Biochemist: A phenylalanine on one of the target's strands sits right where our minibinder docks. The target is 50S ribosomal protein L7/L12 from Candidatus Saccharibacteria.

Target sequence: MSELPEKQIKRLRSLIQEAETNLAAARELLNSVVGDGNIVTTPREVIVSAPEGKIIEGVFDGQIMIDQDGKNYPVPANYASKSKLVEGDIMKLTITPEGKFLYKQIGPVERKTVIGTLTHHDDKYFVEVSGREYEILYASVTYFRLREGAQVSVVIPANNAQANWAAVEAAL

Starting binder: SRRRLRRAYQLLLQAMQEEMLEFGEQSDEDPGETSFSLEDAPTYAIMLAIKNFLSEQIRELDAQ

This is the structural model for those sequences.
């Protein structure tokens, strides 16, 4: 009965692997055509995963970490949900000698708690508070077992009126 | 049809979101840390990009 998502995930993983292969081949073909004089900007630094014990600091944007150079780093959604990471939090990424990407929040923004209603549209989840919507992670919907229309306690940046994301604190 | 395509994207989006929940391990040393293996971090980044792509495709279909 819950087998359908697993089969779709397996197929999607296979398609991702094929896409990676096709992208590599397309990149190689493009480089062979434009040749020696013009290089398509390769994301070699982005694709290369050979860490050397580097420490990277960045800002959580509600879903990912963005470093000082504007590079994006994926943050595990279950970690962000359980840790209640808030848009603007300062994060540290350590690439260990063992080859792990370790994430830790090291600088929380000032927070405030608000109560709103869970809504679902555009295949995203939001908490509506006084006519304004804050997006939340899907991982938070599953972790807190939120139901559409439920009242939800969320945490937002206290001093950022431009914030678009909220962290779920509790279902009410 | 547009409805079938939208439904297919929705199913794939949901499956992608569910699979992404399986990534990230709790640190043995600090309960406030999480980790990706070196192999998992690129895979997760691609999954996130595909999730965002599917969301955009659904939005574009709904805007027509």
């Amino acid at each position: 009965m819950s087998e359908l998502p697993e089969k779709q995930i397996k197929r999607l993983r296979s398609l991702i692997q094929e896409a990676e292969t096709n992208l590599a081949a397309a990149r190689e073909l493009l480089n062979s055509v434009v040749g020696d004089g013009n290089i398509v900007t390769t994301p070699r630094e982005v694709i290369v995963s050979a860490p050397e014990g580097k420490i990277i600091e960045g800002v959580f944007d509600g879903q990912i970490m963005i470093d000082q150079d504007g590079k994006n780093y994926p943050v595990p959604a279950n970690y962000a949900s359980k840790s209640k990471l808030v848009e603007g939090d300062i994060m540290k990424l350590t690439i260990t000698p063992e080859g792990k990407f370790l994430y830790k929040q090291i600088g929380p923004v000032e927070r405030k708690t608000v109560i709103g209603t869970l809504t679902h549209h555009d295949d995203k989840y939001f908490v509506e508070v006084s006519g304004r919507e804050y997006e939340i992670l899907y991982a938070s919907v599953t972790y807190f077992r939120l139901r559409e229309g439920a009242q939800v306690s969320v945490v937002i940046p206290a001093n950022n009126a431009q914030a678009n994301w909220a962290a779920v604190e509790a279902a009410l | 049809s547009r409805r079938r395509l939208r439904r297919a994207y929705q199913l794939l989006l949901q499956a992608m979101q569910e699979e992404m929940l399986e990534f990230g391990e709790q640190s043995d040393e600090d309960p406030g840390e999480t980790s990706f293996s070196l192999e998992d971090a690129p895979t997760y980044a691609i999954m996130l990009a595909i999730k965002n792509f599917l969301s955009e495709q659904i939005r574009e279909l709904d805007a027509q």

How do they fit together?

Structural biologist: All structures and outcomes here are computed, with no experimental confirmation. That residue is the target's Phe101. The binder's short strand pairs with it and Tyr103, while two binder helices reach other patches, including target Tyr138 and Asp123. Each mutant is compared with the reference, the best design so far.

Biochemist: What does changing the binder's glutamine 14 to leucine do?

Structural biologist: Predicted affinity decreases sharply, and the binder cannot be placed reliably. Gln14, in the first helix, has no lasting target contact, so no lost interaction explains this.

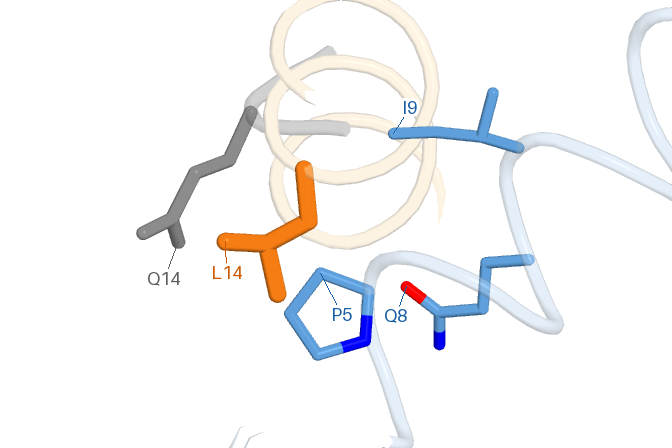
Glutamine 14 to leucine, overlaid on the reference pose near target Pro5, Gln8 and Ile9, with the old side chain gray, the new orange and the target blue. Dashes in these pictures mark polar contacts in a single prediction; some don't hold up in repeat predictions, and the text doesn't count them.

Biochemist: And glycine 32 to tyrosine with serine 35 to arginine?

Structural biologist: The pair is computed to be unfavorable, with an uncertain binding mode. In the reference, the loop's Gly32 hydrogen-bonds through its backbone to target Tyr79, and the strand's Ser35 rests against target Leu102. Either larger residue might disturb that fit.

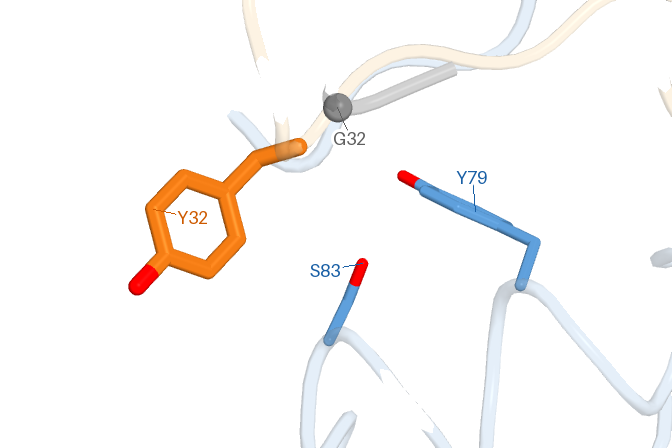
Glycine 32 to tyrosine, beside target Tyr79 and Ser83.

Biochemist: How about leucine 13 to asparagine and glutamate 19 to tryptophan?

Structural biologist: Computed binding goes down steeply, and no dependable complex emerges. Both sit in the first helix, where Leu13 touches target Asp123 and Glu19 forms a salt bridge with target Arg13. Tryptophan cannot supply that charge, but either change could be responsible.

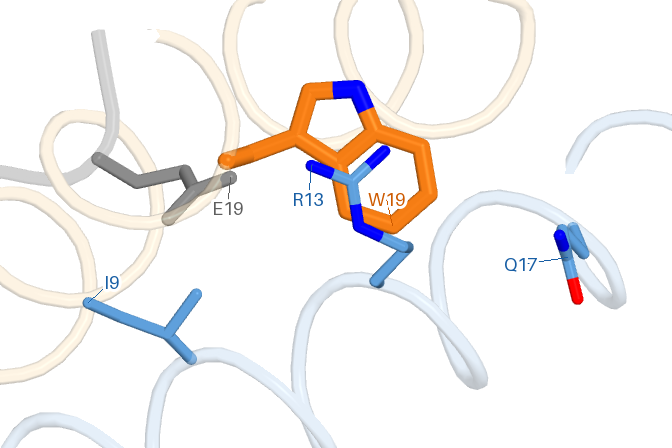
Glutamate 19 to tryptophan, overlaid on the reference pose near target Ile9, Arg13 and Gln17.

Biochemist: Leucine 21 to alanine?

Structural biologist: That is expected to reduce affinity. Leu21 lies against target Ala139 and Thr142, with its backbone hydrogen-bonded to target Asn78. The mutant's placement is uncertain, but a methyl group is probably too short to cover this patch.

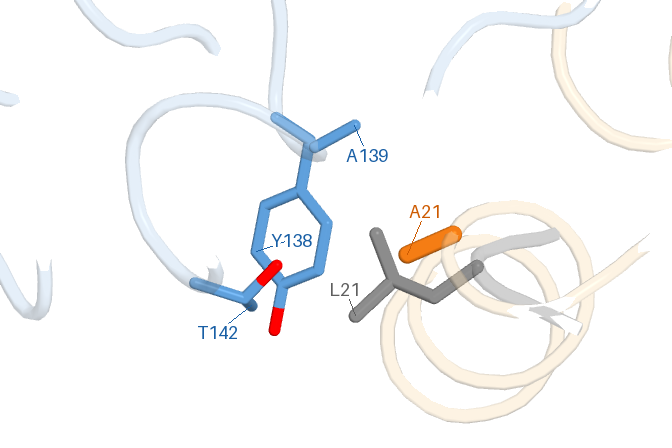
Leucine 21 to alanine, near target Tyr138, Ala139 and Thr142.

Biochemist: What about alanine 49 to glutamate plus glutamate 60 to isoleucine?

Structural biologist: They are predicted to be neutral. The binder shifts, but neither position in the second helix engages the target consistently, before or after.

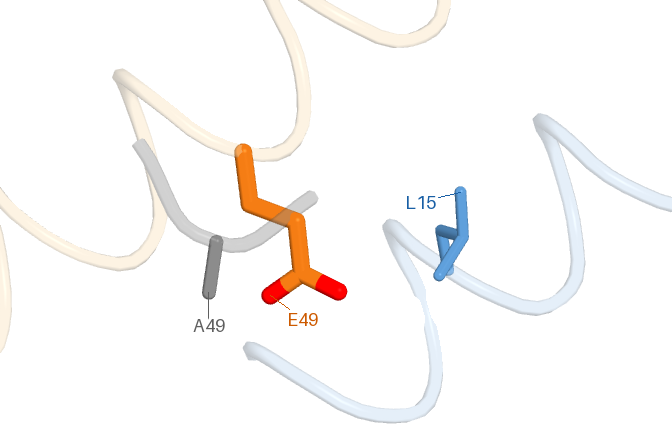
Alanine 49 to glutamate, near target Leu15.

Biochemist: Glutamine 17 to tyrosine with tyrosine 44 to alanine?

Structural biologist: This mutant is predicted to be strongly deleterious, and its docking is unresolved. Gln17 leans on target Tyr138. In the second helix, Tyr44 covers target Pro74 and Pro76 and hydrogen-bonds to the Ala77 backbone. Aromatic rings suit proline surfaces, so losing this one plausibly hurts, though Tyr17 may also crowd its site.

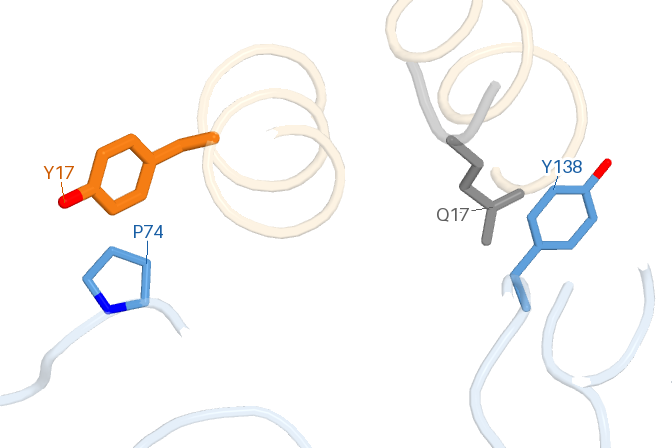
Glutamine 17 to tyrosine, overlaid on the reference pose near target Pro74 and Tyr138.

Biochemist: Proline 42 to glutamate and phenylalanine 53 to tryptophan?

Structural biologist: Predicted affinity increases, and this becomes the reference. Neither position in the second helix holds a persistent target contact in either design, and binder Leu38 even loses its packing against target Gly99. The contacts don't explain the gain; an effect on the helix itself is one possibility.

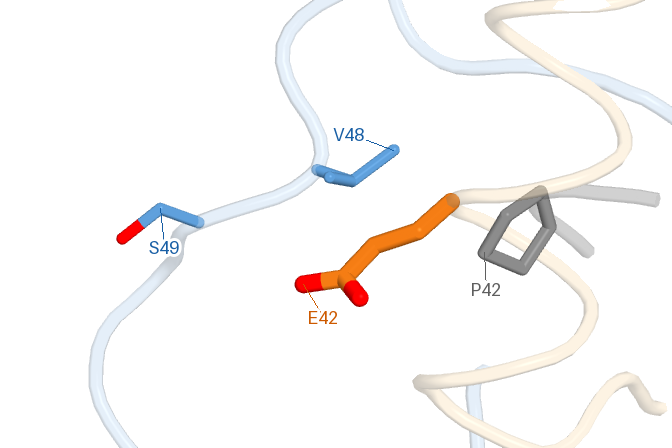
Proline 42 to glutamate, near target Val48 and Ser49.

Biochemist: From there, glutamate 42 to lysine with isoleucine 50 to valine?

Structural biologist: Computed binding stays about level. Lys42 just grazes target Ile47. Ile50 sits against target Leu30, whereas the shorter valine only brushes Ala19 and Leu23. As the binder shifts, its Trp53 meets target Leu23, perhaps compensating.

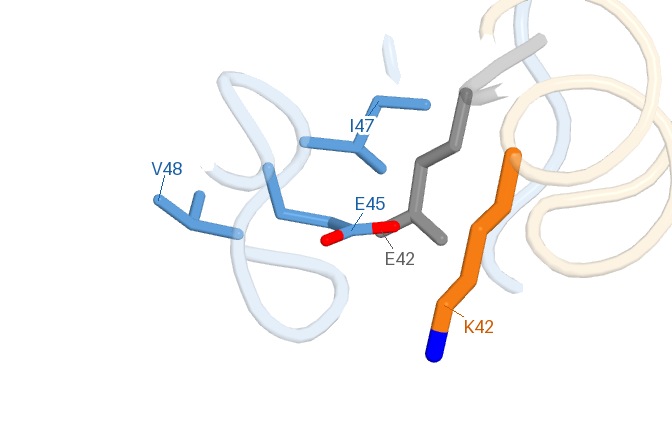
Glutamate 42 to lysine, near target Glu45, Ile47 and Val48.

Biochemist: Phenylalanine 23 to isoleucine and alanine 41 to arginine?

Structural biologist: Together they are expected to reduce affinity greatly, leaving no trustworthy placement. The loop's Phe23 only skims target Pro76 and Asn78, while Ala41 sits against target Phe101. A charged arginine may suit that nonpolar spot poorly, although its effect isn't isolated.

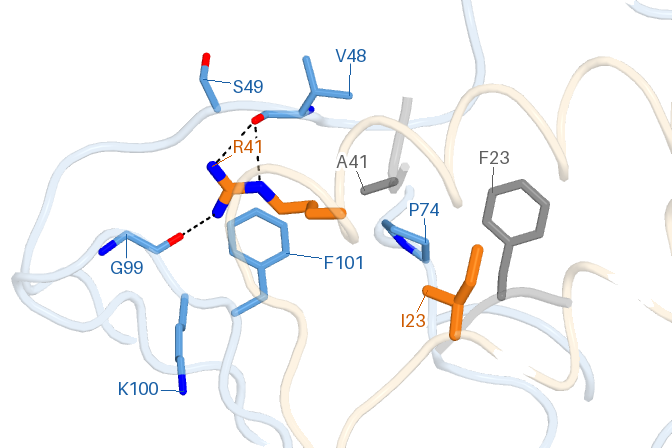
Alanine 41 to arginine and phenylalanine 23 to isoleucine, with target Pro74, Lys100 and Phe101 among the residues shown.

Biochemist: Phenylalanine 36 to methionine with leucine 38 to glutamate?

Structural biologist: This pair is computed to be favorable and joins the reference. On the strand, Met36 keeps the packing against target Pro76 and Tyr103 and the backbone bond to Phe101, but gives up side-chain contact with Pro74 and Phe101. Glu38 retains the backbone bond to target Gly99 and now lies against Phe101. Flexible side chains may fit better here, but neither can be credited alone.

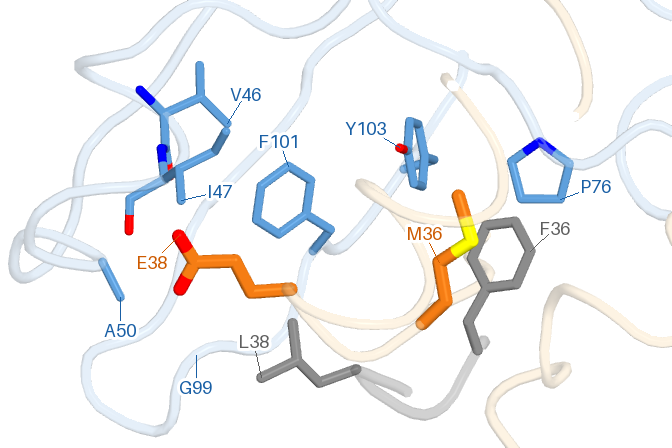
Phenylalanine 36 to methionine and leucine 38 to glutamate, near target Pro76, Gly99, Phe101 and Tyr103.

Biochemist: Aspartate 30 to glutamine and threonine 34 to isoleucine?

Structural biologist: Predicted affinity decreases substantially. Neutral Gln30 loses the loop's salt bridge to target Lys104. Ile34 keeps the packing against target Tyr79 and Tyr103 and the backbone bond to Tyr103, but leaves Pro76. The binder moves, bringing its Ile46 onto target Leu23. The missing charge is a plausible cause, as is the extra bulk.

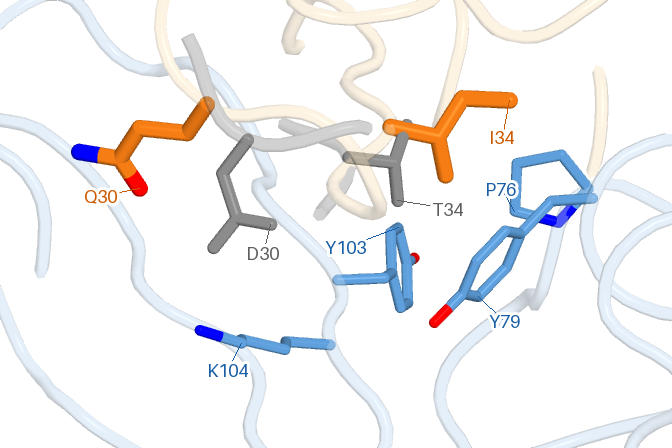
Threonine 34 to isoleucine and aspartate 30 to glutamine, near target Pro76, Tyr79, Tyr103 and Lys104.

Biochemist: Leucine 21 to methionine with glycine 32 to arginine?

Structural biologist: Computed binding goes down. Met21 still touches target Tyr138 and Thr142, but loses Ala139 and the backbone bond to Asn78. Arg32 keeps its bond to target Tyr79 yet brings positive charge near Lys104, which binder Glu33 now touches in a shifted arrangement. Poorer fit and repulsion could both contribute.

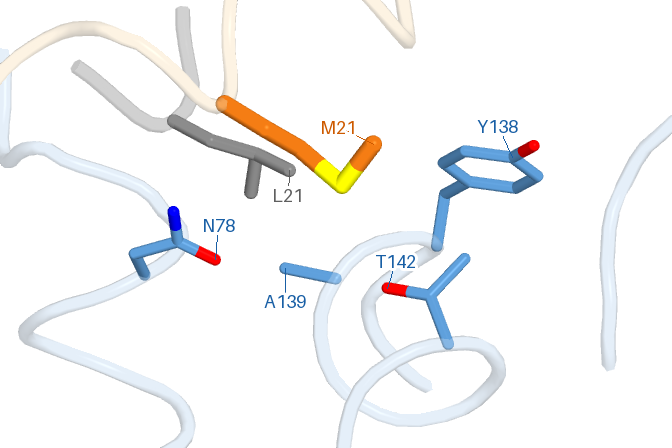
Leucine 21 to methionine, near target Asn78, Tyr138, Ala139 and Thr142.

Biochemist: Glutamate 19 to threonine?

Structural biologist: It is predicted to be neutral. In this reference, Glu19 no longer holds its starting salt bridge, and threonine finds no partner either.

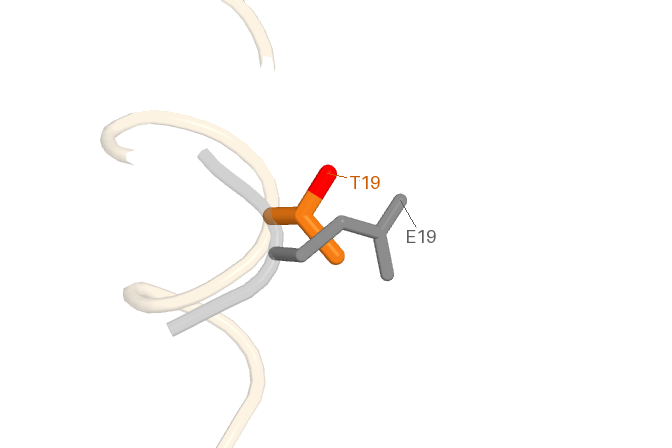
Glutamate 19 to threonine, with no target residue close enough to show.

Biochemist: Glutamate 42 to lysine, now with aspartate 62 to tyrosine?

Structural biologist: Predicted affinity is essentially unchanged. The binder shifts, and Lys42 lacks the contact that Glu42 now makes with target Ile47. Near the end of the same helix, Tyr62 removes a like charge beside target Asp122, but makes only glancing contact with it and Asp123.

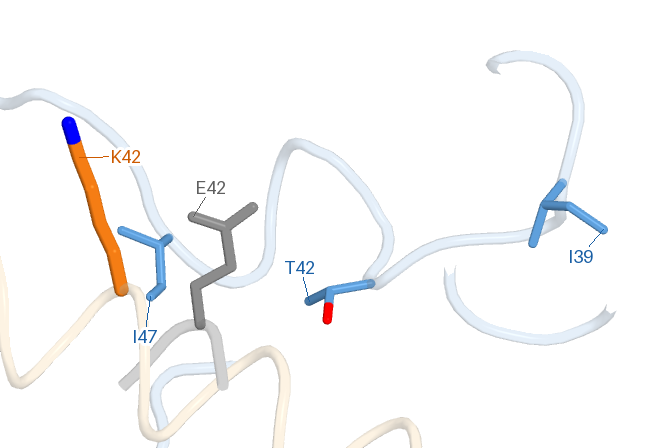
Glutamate 42 to lysine, near target Ile39, Thr42 and Ile47.

Biochemist: Leucine 48 to phenylalanine?

Structural biologist: That is expected to enhance affinity, and it is carried forward. From the second helix, leucine scarcely reaches target Gln63 and Ile64, whereas the ring settles against both and Pro74. Binder Tyr44 also gains packing and a hydrogen bond to the backbone at target Val75. The larger side chain seems to fill unused space.

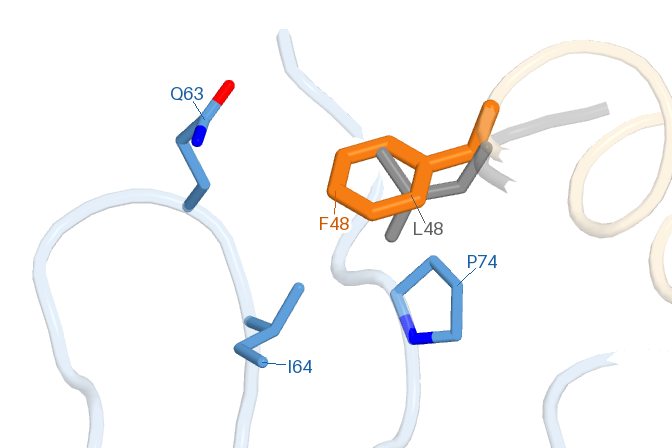
Leucine 48 to phenylalanine, beside target Gln63, Ile64 and Pro74.

Biochemist: Glutamate 25 to threonine with alanine 41 to phenylalanine?

Structural biologist: Computed binding hardly moves. Loop position 25 stays uninvolved. Phe41 adds target Pro51, Pro74 and Tyr103 to the Phe101 contact. However, the binder shifts: its Tyr44 loses packing against Val75, its Phe48 leaves Pro74, and its Arg59 approaches the like-charged target Lys124. Gains and losses may cancel.

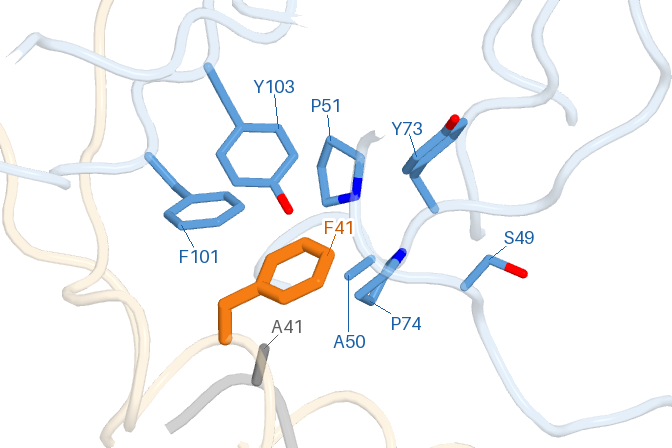
Alanine 41 to phenylalanine, near target Pro51, Pro74, Phe101 and Tyr103.

Biochemist: Threonine 34 to alanine?

Structural biologist: This is predicted to be neutral. Ala34 keeps target Tyr79 and the backbone bond to Tyr103, but loses packing against Pro76 and Tyr103. The binder slides, its Glu33, Tyr44 and Phe48 each shedding a contact while its Gln26 hydrogen-bonds to target Ser83. The threonine side chain appears dispensable.

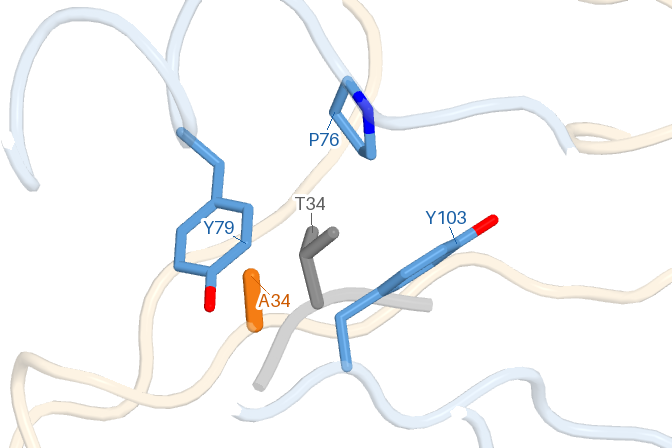
Threonine 34 to alanine, near target Pro76, Tyr79 and Tyr103.

Biochemist: And alanine 41 to phenylalanine by itself?

Structural biologist: Predicted affinity stays much the same. The ring reaches target Ile47, Pro74 and Tyr103 as well as Phe101, but the binder moves and its Phe48 again loses Pro74. The two rings may compete for that proline.

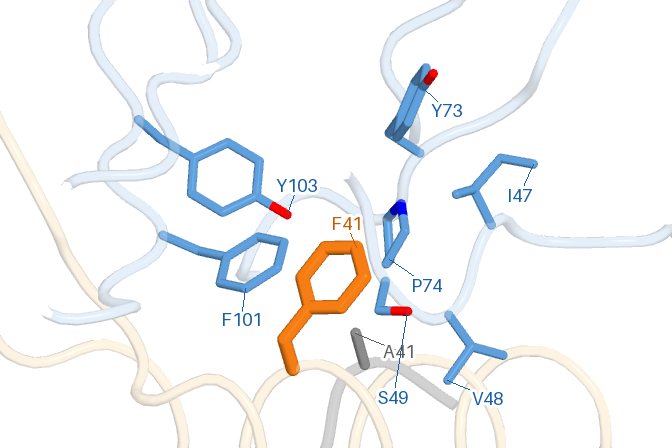
Alanine 41 to phenylalanine, near target Ile47, Pro74, Phe101 and Tyr103.

Biochemist: Which design comes out best overall?

Structural biologist: The one carrying Met36, Glu38, Glu42, Phe48 and Trp53. Its predicted binding is far better than the starting binder's, and its interface is modelled with confidence.

Its sequence: SRRRLRRAYQLLLQAMQEEMLEFGEQSDEDPGETSMSEEDAETYAIMFAIKNWLSEQIRELDAQ

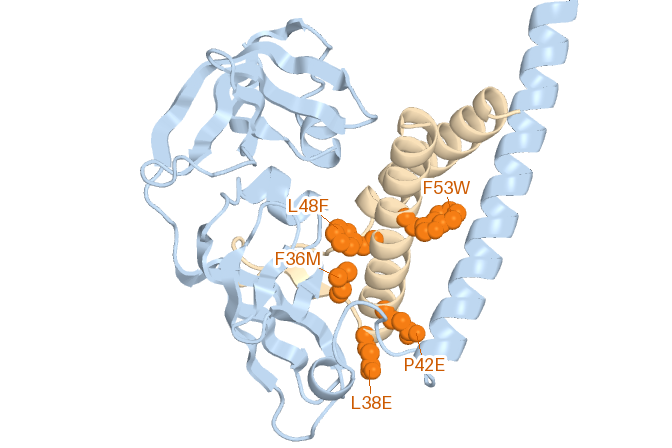
The final complex, with the target pale blue, the binder pale orange and the changed side chains as orange spheres.

Biochemist: So what does this target want from a binder?

Structural biologist: The predictions favor backbone pairing from binder positions 34, 36 and 38 to target Tyr103, Phe101 and Gly99. Threonine or alanine serves at 34, and methionine at 36 is favored together with glutamate at 38. Alongside, they favor aromatic rings over the target's prolines, most clearly Phe48 and probably Tyr44, plus Leu21 against target Ala139 and Thr142. Glu42 with Trp53 is also favored, for unclear reasons.

From paired changes, they tentatively support keeping Asp30 opposite target Lys104 and glycine at 32, and avoiding arginine at 32 or 41. They disfavor shrinking Leu21 or placing leucine at 14. Alanine suffices at 41, where a ring adds contacts at a neighbor's expense without improving predicted affinity.